A helical minibinder against a Neobacillus PTS subunit IIA

The binder covers a patch of the PTS sugar transporter subunit IIA from Neobacillus where valine, methionine and phenylalanine side chains lie among histidines and acidic residues. It has 86 residues and meets this surface mainly through its first and fourth helices. All structures and binding outcomes here come from computation, not experiment.

Target sequence: MFSRFKKSPTNSEELFAPVNGDVVEITEVPDVVFSQKMMGDGFGIIPKDGRVLSPVEGKIVQIFPTKHALGIETKSGLELLIHIGLETVTLKGEGYDVIVSEGQSVKVGDPLVNVDLQLLEEHSLEIITPVVITNFADKVKRLHVTTEGTVSAGQAIAIVELN

Starting binder: SEEEEKELKRIIKQLKNLEKNYKDDEDIAKILKKVKKAIENGDSPEEVIKLLQEALEIILKKGKSTLYTAVYLMYKFMEKVKKENQ

In silico complex, binder last:
Amino acid sequence: MFSRFKKSPTNSEELFAPVNGDVVEITEVPDVVFSQKMMGDGFGIIPKDGRVLSPVEGKIVQIFPTKHALGIETKSGLELLIHIGLETVTLKGEGYDVIVSEGQSVKVGDPLVNVDLQLLEEHSLEIITPVVITNFADKVKRLHVTTEGTVSAGQAIAIVELN
Amino acid sequence: SEEEEKELKRIIKQLKNLEKNYKDDEDIAKILKKVKKAIENGDSPEEVIKLLQEALEIILKKGKSTLYTAVYLMYKFMEKVKKENQ
């Protein structure tokens, strides 16, 4: 094949599905903090199981005290937040088995957290999992979610065009 | 620094939006307003951090995960600011 096929932008980064689940637009997350993009642009994913994998290659920069969310910084300087479920801080970390440590390097598909989805659902908690770029305004020219609906963990689902 | 000032402006905008969205919770609205005013007034990082810790305590007791997440990131940023200014 000739190089007539358009290459991906050279200043871009892919995001991968962190769970087996259903990808939805971030605006569909039933919480204004995420749906109004107050934490940045991204996507939501409704998990089918509780095995949460890294959506990027990077470094773990934040594990929240209640273990419901993790922050990852990519090599390009994107700051991703994975927020597992909504309104789950009352569990005080119960149901979240964090496998990684702050400062740890991760690759796409590395295990991050095992989540007891049954426990969350027993407490009538939302399991939808926003994945957002918290420094979107500073670093990102365009986010293109390339896949909606059912995905497998580790599947490419978005392209981030960097500034 | 320029990067710090840019982030503080973003945080003020976030706090304004959060205050509006949580106006029906008097305790949350009040503490978020206090944090916003402290940053706008140029209060020390130590004073802003103290207010953010108070906010996190209130928010956690009320079980507001997504708000907790947003405010916790502000707190971590302000701790970074404090460290870099010492």

Each design is compared with its parent, the best design up to that point. Mutations are always in the binder.

The first design changes Glu7 to Lys and Thr66 to Ser, and predicted binding is stronger. Position 7 makes no steady contact either way. Ser66, in helix 4, keeps threonine's hydrogen bond to target Asp31 and its packing against Val33 and Phe34, with one methyl group fewer. Binder Arg10 also gains a salt bridge to target Asp138. Neither mutation can be credited alone, and both are carried forward.

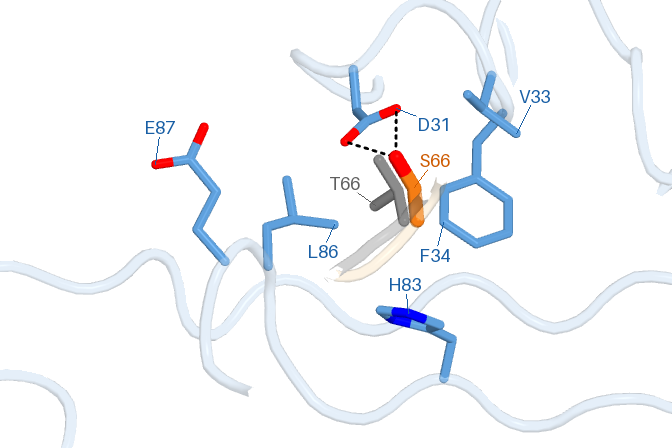
Thr66 to Ser near target Asp31, Val33 and Phe34, with the old side chain gray, the new one orange and target residues blue. In every panel, a dashed line is a polar contact in that particular model; some don't hold up in repeat predictions, and the text doesn't count them.

With Leu73 to Phe and Lys76 to Arg, the modelled interface deteriorates sharply. Leu73 rests on target Phe64, while the larger ring also reaches Met39, Leu81 and Thr134. Position 76 only grazes target Gln62 in either form. Binder Thr69 loses contact with target Met39, so the ring may crowd its neighbor.

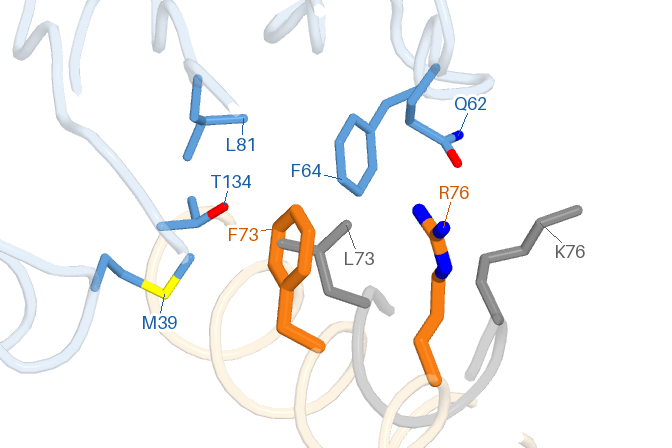
Leu73 to Phe and Lys76 to Arg, with target Met39, Gln62, Phe64 and Leu81.

Changing Gly63 to His and Ser66 to Tyr is predicted to be very harmful. His63, in a loop, settles against target Thr90. Tyr66 reaches target Leu86 but gives up the hydrogen bond to Asp31, and binder Ser65 loses its bonds to the backbone of target Thr88 and Val89. Added bulk plausibly unseats the start of helix 4.

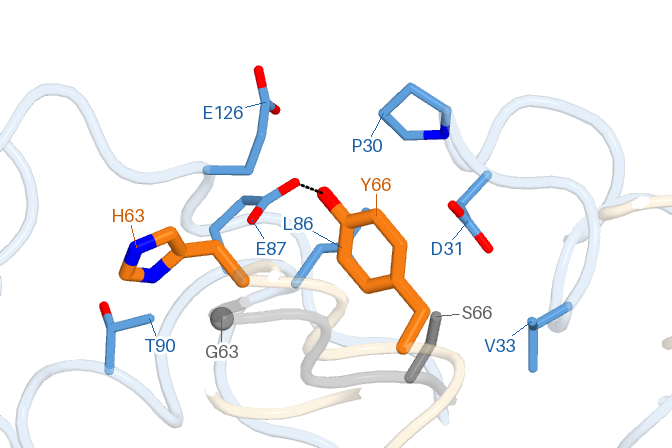
Gly63 to His and Ser66 to Tyr, with target Asp31, Val33, Leu86 and Thr90.

In helix 1, Gln14 to Glu with Leu18 to Gln gives an expected weaker binder. Gln14 donates a hydrogen bond to the backbone of target Met38, which a charged glutamate cannot do. Leu18 packs against the same methionine, whereas polar Gln18 hardly reaches it. Binder Asn21 and Tyr22 lose packing too.

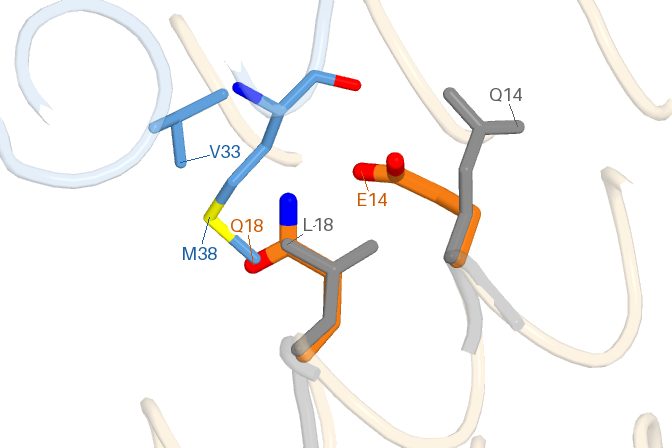
Gln14 to Glu and Leu18 to Gln beside target Val33 and Met38.

Predicted binding is much weaker after Asn21 to Phe and Ser65 to His. Phe21 still touches target Val32 but loses asparagine's contacts with Gln36 and Met38. Ser65 hydrogen bonds to the backbone of target Glu87, Thr88 and Val89; histidine keeps only the bond to Glu87. Either ring could be too large for its site.

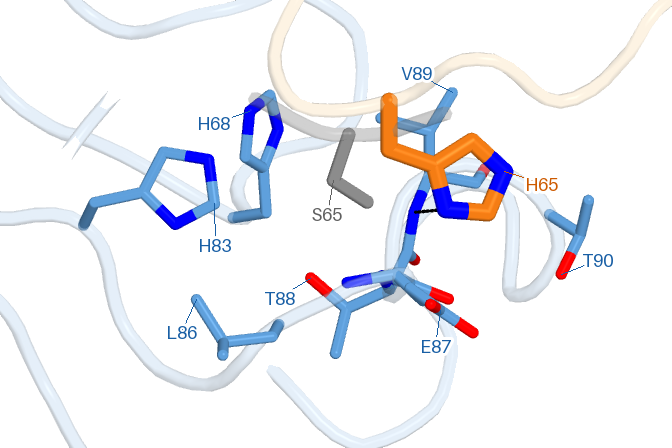
Ser65 to His beside target Glu87, Thr88, Val89 and Thr90.

At the same positions, Asn21 to Gln and Ser65 to Gly are together predicted to be harmless, with no gain to displace the parent. Gln21 retains only the packing on target Val32, and Gly65 bonds to target Glu87 through its own backbone. Unless the mutations offset each other, the serine hydroxyl appears dispensable.

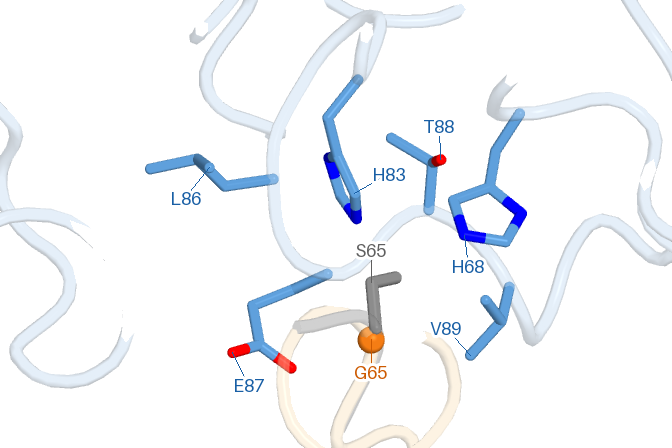
Ser65 to Gly beside target Glu87, Thr88 and Val89.

When Arg10 goes to Val and Lys76 to Phe, the modelled interface deteriorates. Short, uncharged Val10 cannot keep the salt bridge to target Asp138 and makes no steady contact. Phe76 lies more closely against target Gln62, but that polar side chain may offer a ring little reward.

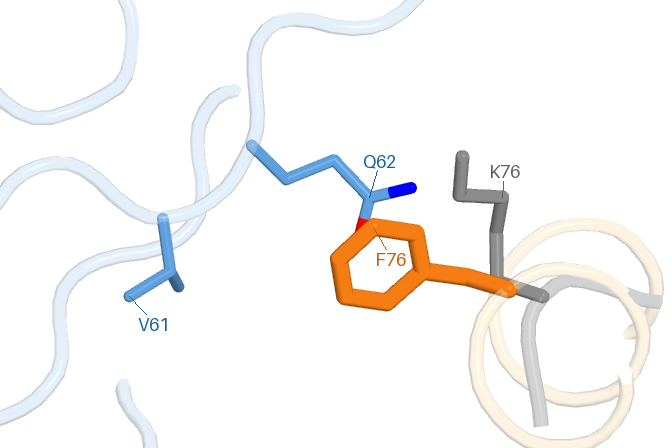
Lys76 to Phe near target Val61 and Gln62.

The design with Ser66 to Asn and Tyr68 to Phe is expected to be a much weaker binder. Asn66 keeps the bond to target Asp31 and adds bonds to Glu87, while Phe68 drifts from target His68 and Val89, which tyrosine packs against. The extra bonds bring no net benefit, perhaps because fitting asparagine shifts the helix.

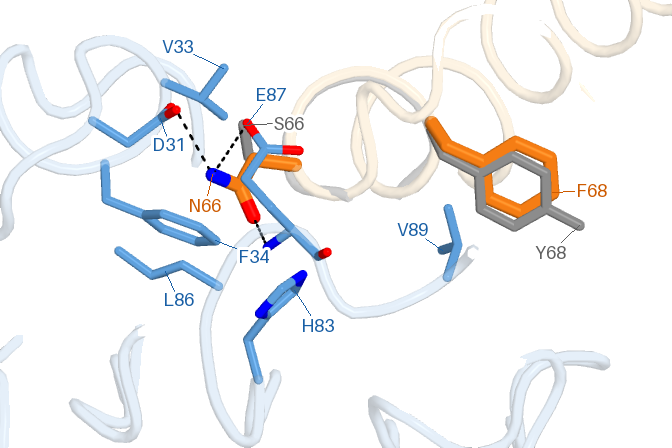
Ser66 to Asn and Tyr68 to Phe, with target Asp31, Glu87 and Val89.

Asn21 to Ala, on its own, is predicted to be helpful. Alanine gives up the hydrogen bond to target Gln36 and the contact with Met38 but stays on Val32, and binder Leu18 now packs against target Val33. A small, helix-favoring residue probably lets helix 1 sit better on this nonpolar patch. This design becomes the parent.

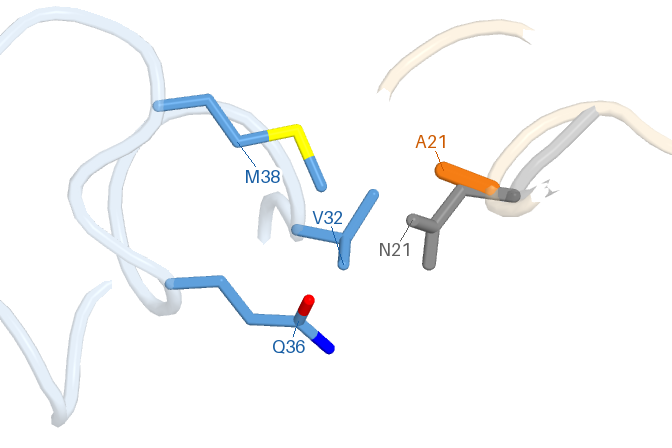
Asn21 to Ala near target Val32, Gln36 and Met38.

Arg10 to Tyr leaves predicted binding about the same, and the parent stays. The salt bridge to target Asp138 disappears, and tyrosine merely brushes Met38 and Thr134. That charge pair therefore seems not to be essential.

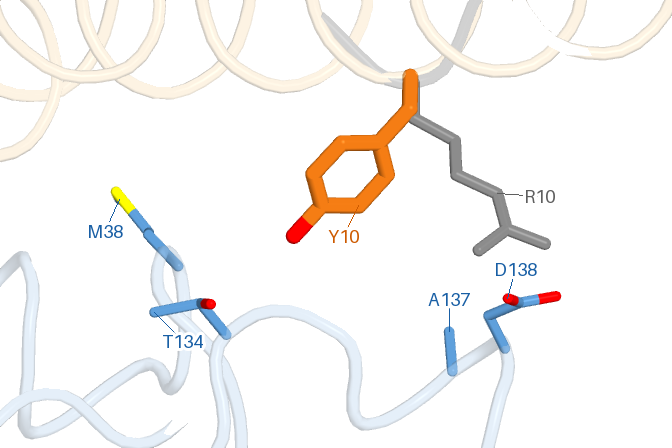
Arg10 to Tyr near target Met38, Thr134 and Asp138.

With Ser65 to His alone, predicted binding is weaker. Here histidine keeps the bonds to the backbone of target Glu87, Thr88 and Val89 and also touches Thr90, but binder Tyr68 loses target Val89 and binder Leu18 loses target Val33. Since glycine is tolerated in an earlier pair, size is the likely problem.

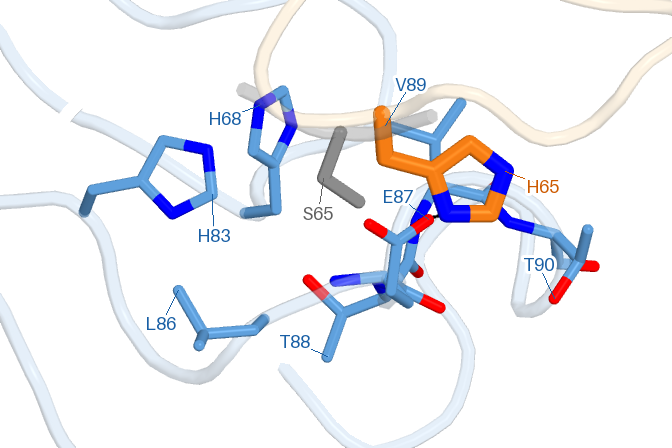
Ser65 to His with target Glu87, Thr88, Val89 and Thr90.

Combining Gln14 to Met with Tyr68 to Phe is predicted to be harmless, though not helpful, and neither is kept. Met14 forfeits the bond to the backbone of target Met38. Phe68 holds on to target His68 and Val89 and adds Pro65, suggesting that the ring matters more than the hydroxyl. This also points to Asn66 in the earlier Phe68 design, although the parents differ.

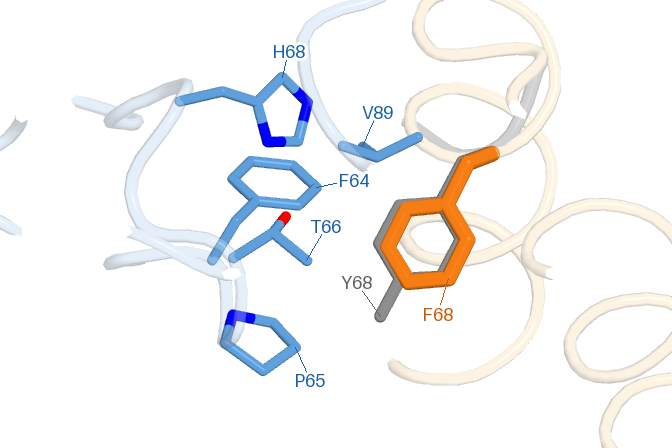
Tyr68 to Phe near target Pro65, His68 and Val89.

After Leu67 to Lys and Lys76 to Arg, the modelled interface deteriorates greatly. Arg76 gains a hydrogen bond to target Gln62 and a salt bridge to Glu102. Lys67 presses on target Val33, which leucine only skims, and binder Leu18 loses both Val33 and Met38. A charge beside this nonpolar patch may disturb helix 1, but Arg76, now in another much weaker design, is also suspect.

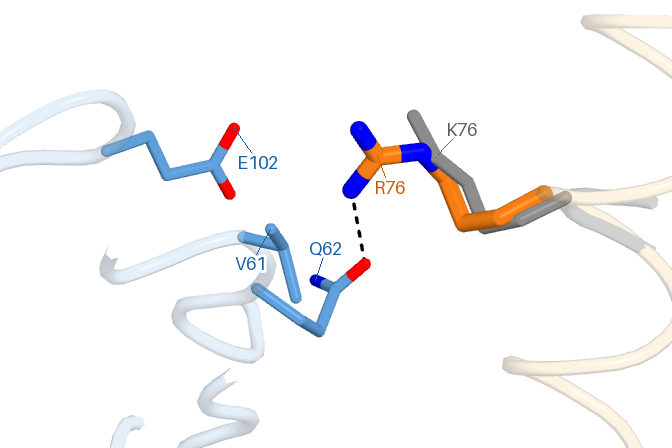
Lys76 to Arg near target Gln62 and Glu102.

Arg10 to Lys with Tyr68 to Thr is predicted to be harmful. Lysine preserves the salt bridge to target Asp138, though not arginine's packing there. Thr68 touches target Val89 but no longer reaches His68. As position 10 tolerates tyrosine, the missing ring at 68 is the likelier cause.

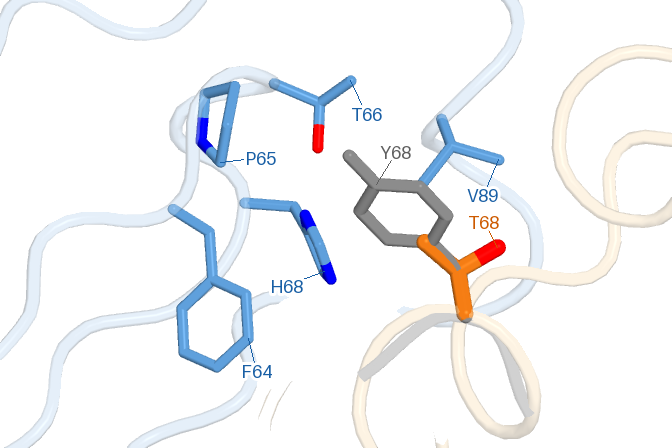
Tyr68 to Thr near target His68 and Val89.

Changing Asn17 to Gln and Thr69 to Asp yields an expected stronger binder. Gln17 lies against target Met38 as asparagine does. Asp69 loses target Met39 but keeps threonine's packing on Phe64, Leu81 and His83 and its hydrogen bonds to His68 and His83. A carboxylate may be a better partner for these histidines, though the mutations are not separated. Binder Tyr68 gains target Phe64, and binder Ala21 gains target Met38. Both mutations pass into the new parent.

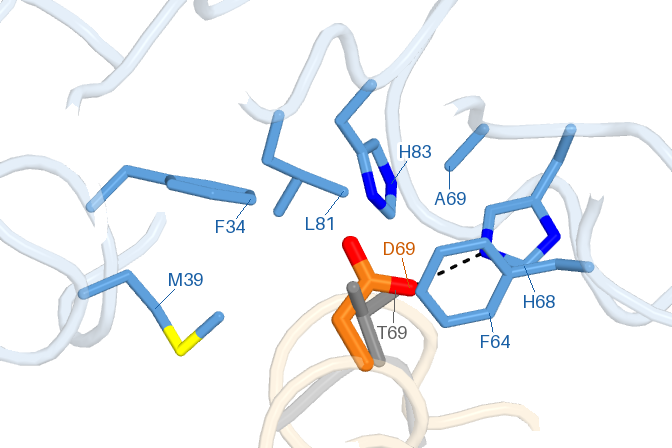
Thr69 to Asp among target Phe64, His68, Leu81 and His83.

Predicted binding is weaker with Gln14 to Glu and Leu60 to Gln. Glu14 again lacks the bond to the backbone of target Met38; since methionine is tolerated without it, the negative charge may matter more. Gln60, in helix 3, still touches target Val89, but is a less natural partner for it than leucine.

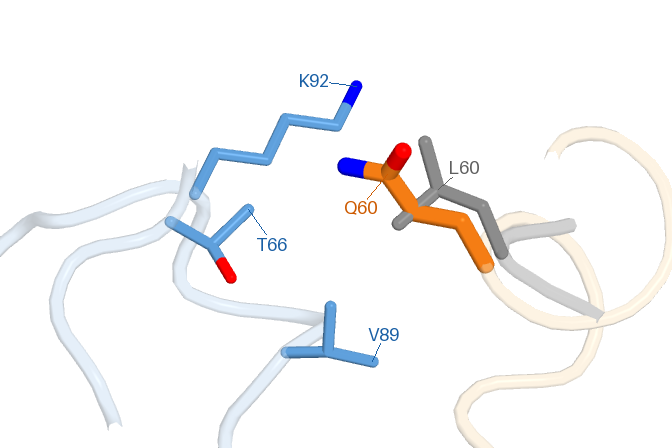
Leu60 to Gln near target Val89 and Lys92.

The best design overall carries Glu7 to Lys, Asn17 to Gln, Asn21 to Ala, Thr66 to Ser and Thr69 to Asp. Its predicted binding is far stronger than that of the starting binder, and its interface is modelled with confidence.

Final binder: SEEEEKKLKRIIKQLKQLEKAYKDDEDIAKILKKVKKAIENGDSPEEVIKLLQEALEIILKKGKSSLYDAVYLMYKFMEKVKKENQ

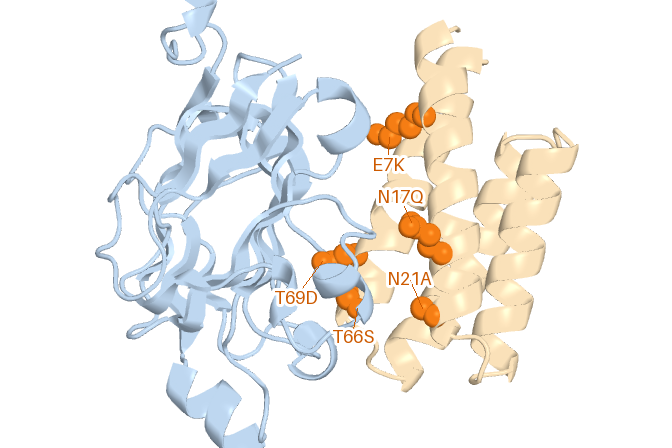
The final complex, with the target pale blue, the binder pale orange and the mutated side chains as orange spheres.

The predictions favor a binder whose fourth helix presents small residues at 65 and 66, beside the target's Glu87 to Val89 backbone and Asp31. They favor aspartate at 69 facing target His68 and His83, and an aromatic ring at 68 over target His68 and Val89. Binder Tyr72 and Leu73 cover target Phe64, and binder Leu60 covers Val89. On helix 1, the favored set is alanine at 21, leucine at 18 and uncharged residues at 14 and 17, against target Val32, Val33 and Met38. The salt bridge from position 10 appears optional.

The predictions disfavor histidine at 65 and, on the evidence of paired mutations only, bulk at 66 or 73, glutamate at 14, lysine at 67, threonine at 68 and replacement of Lys76. On this surface, a close fit seems to count for more than added contacts.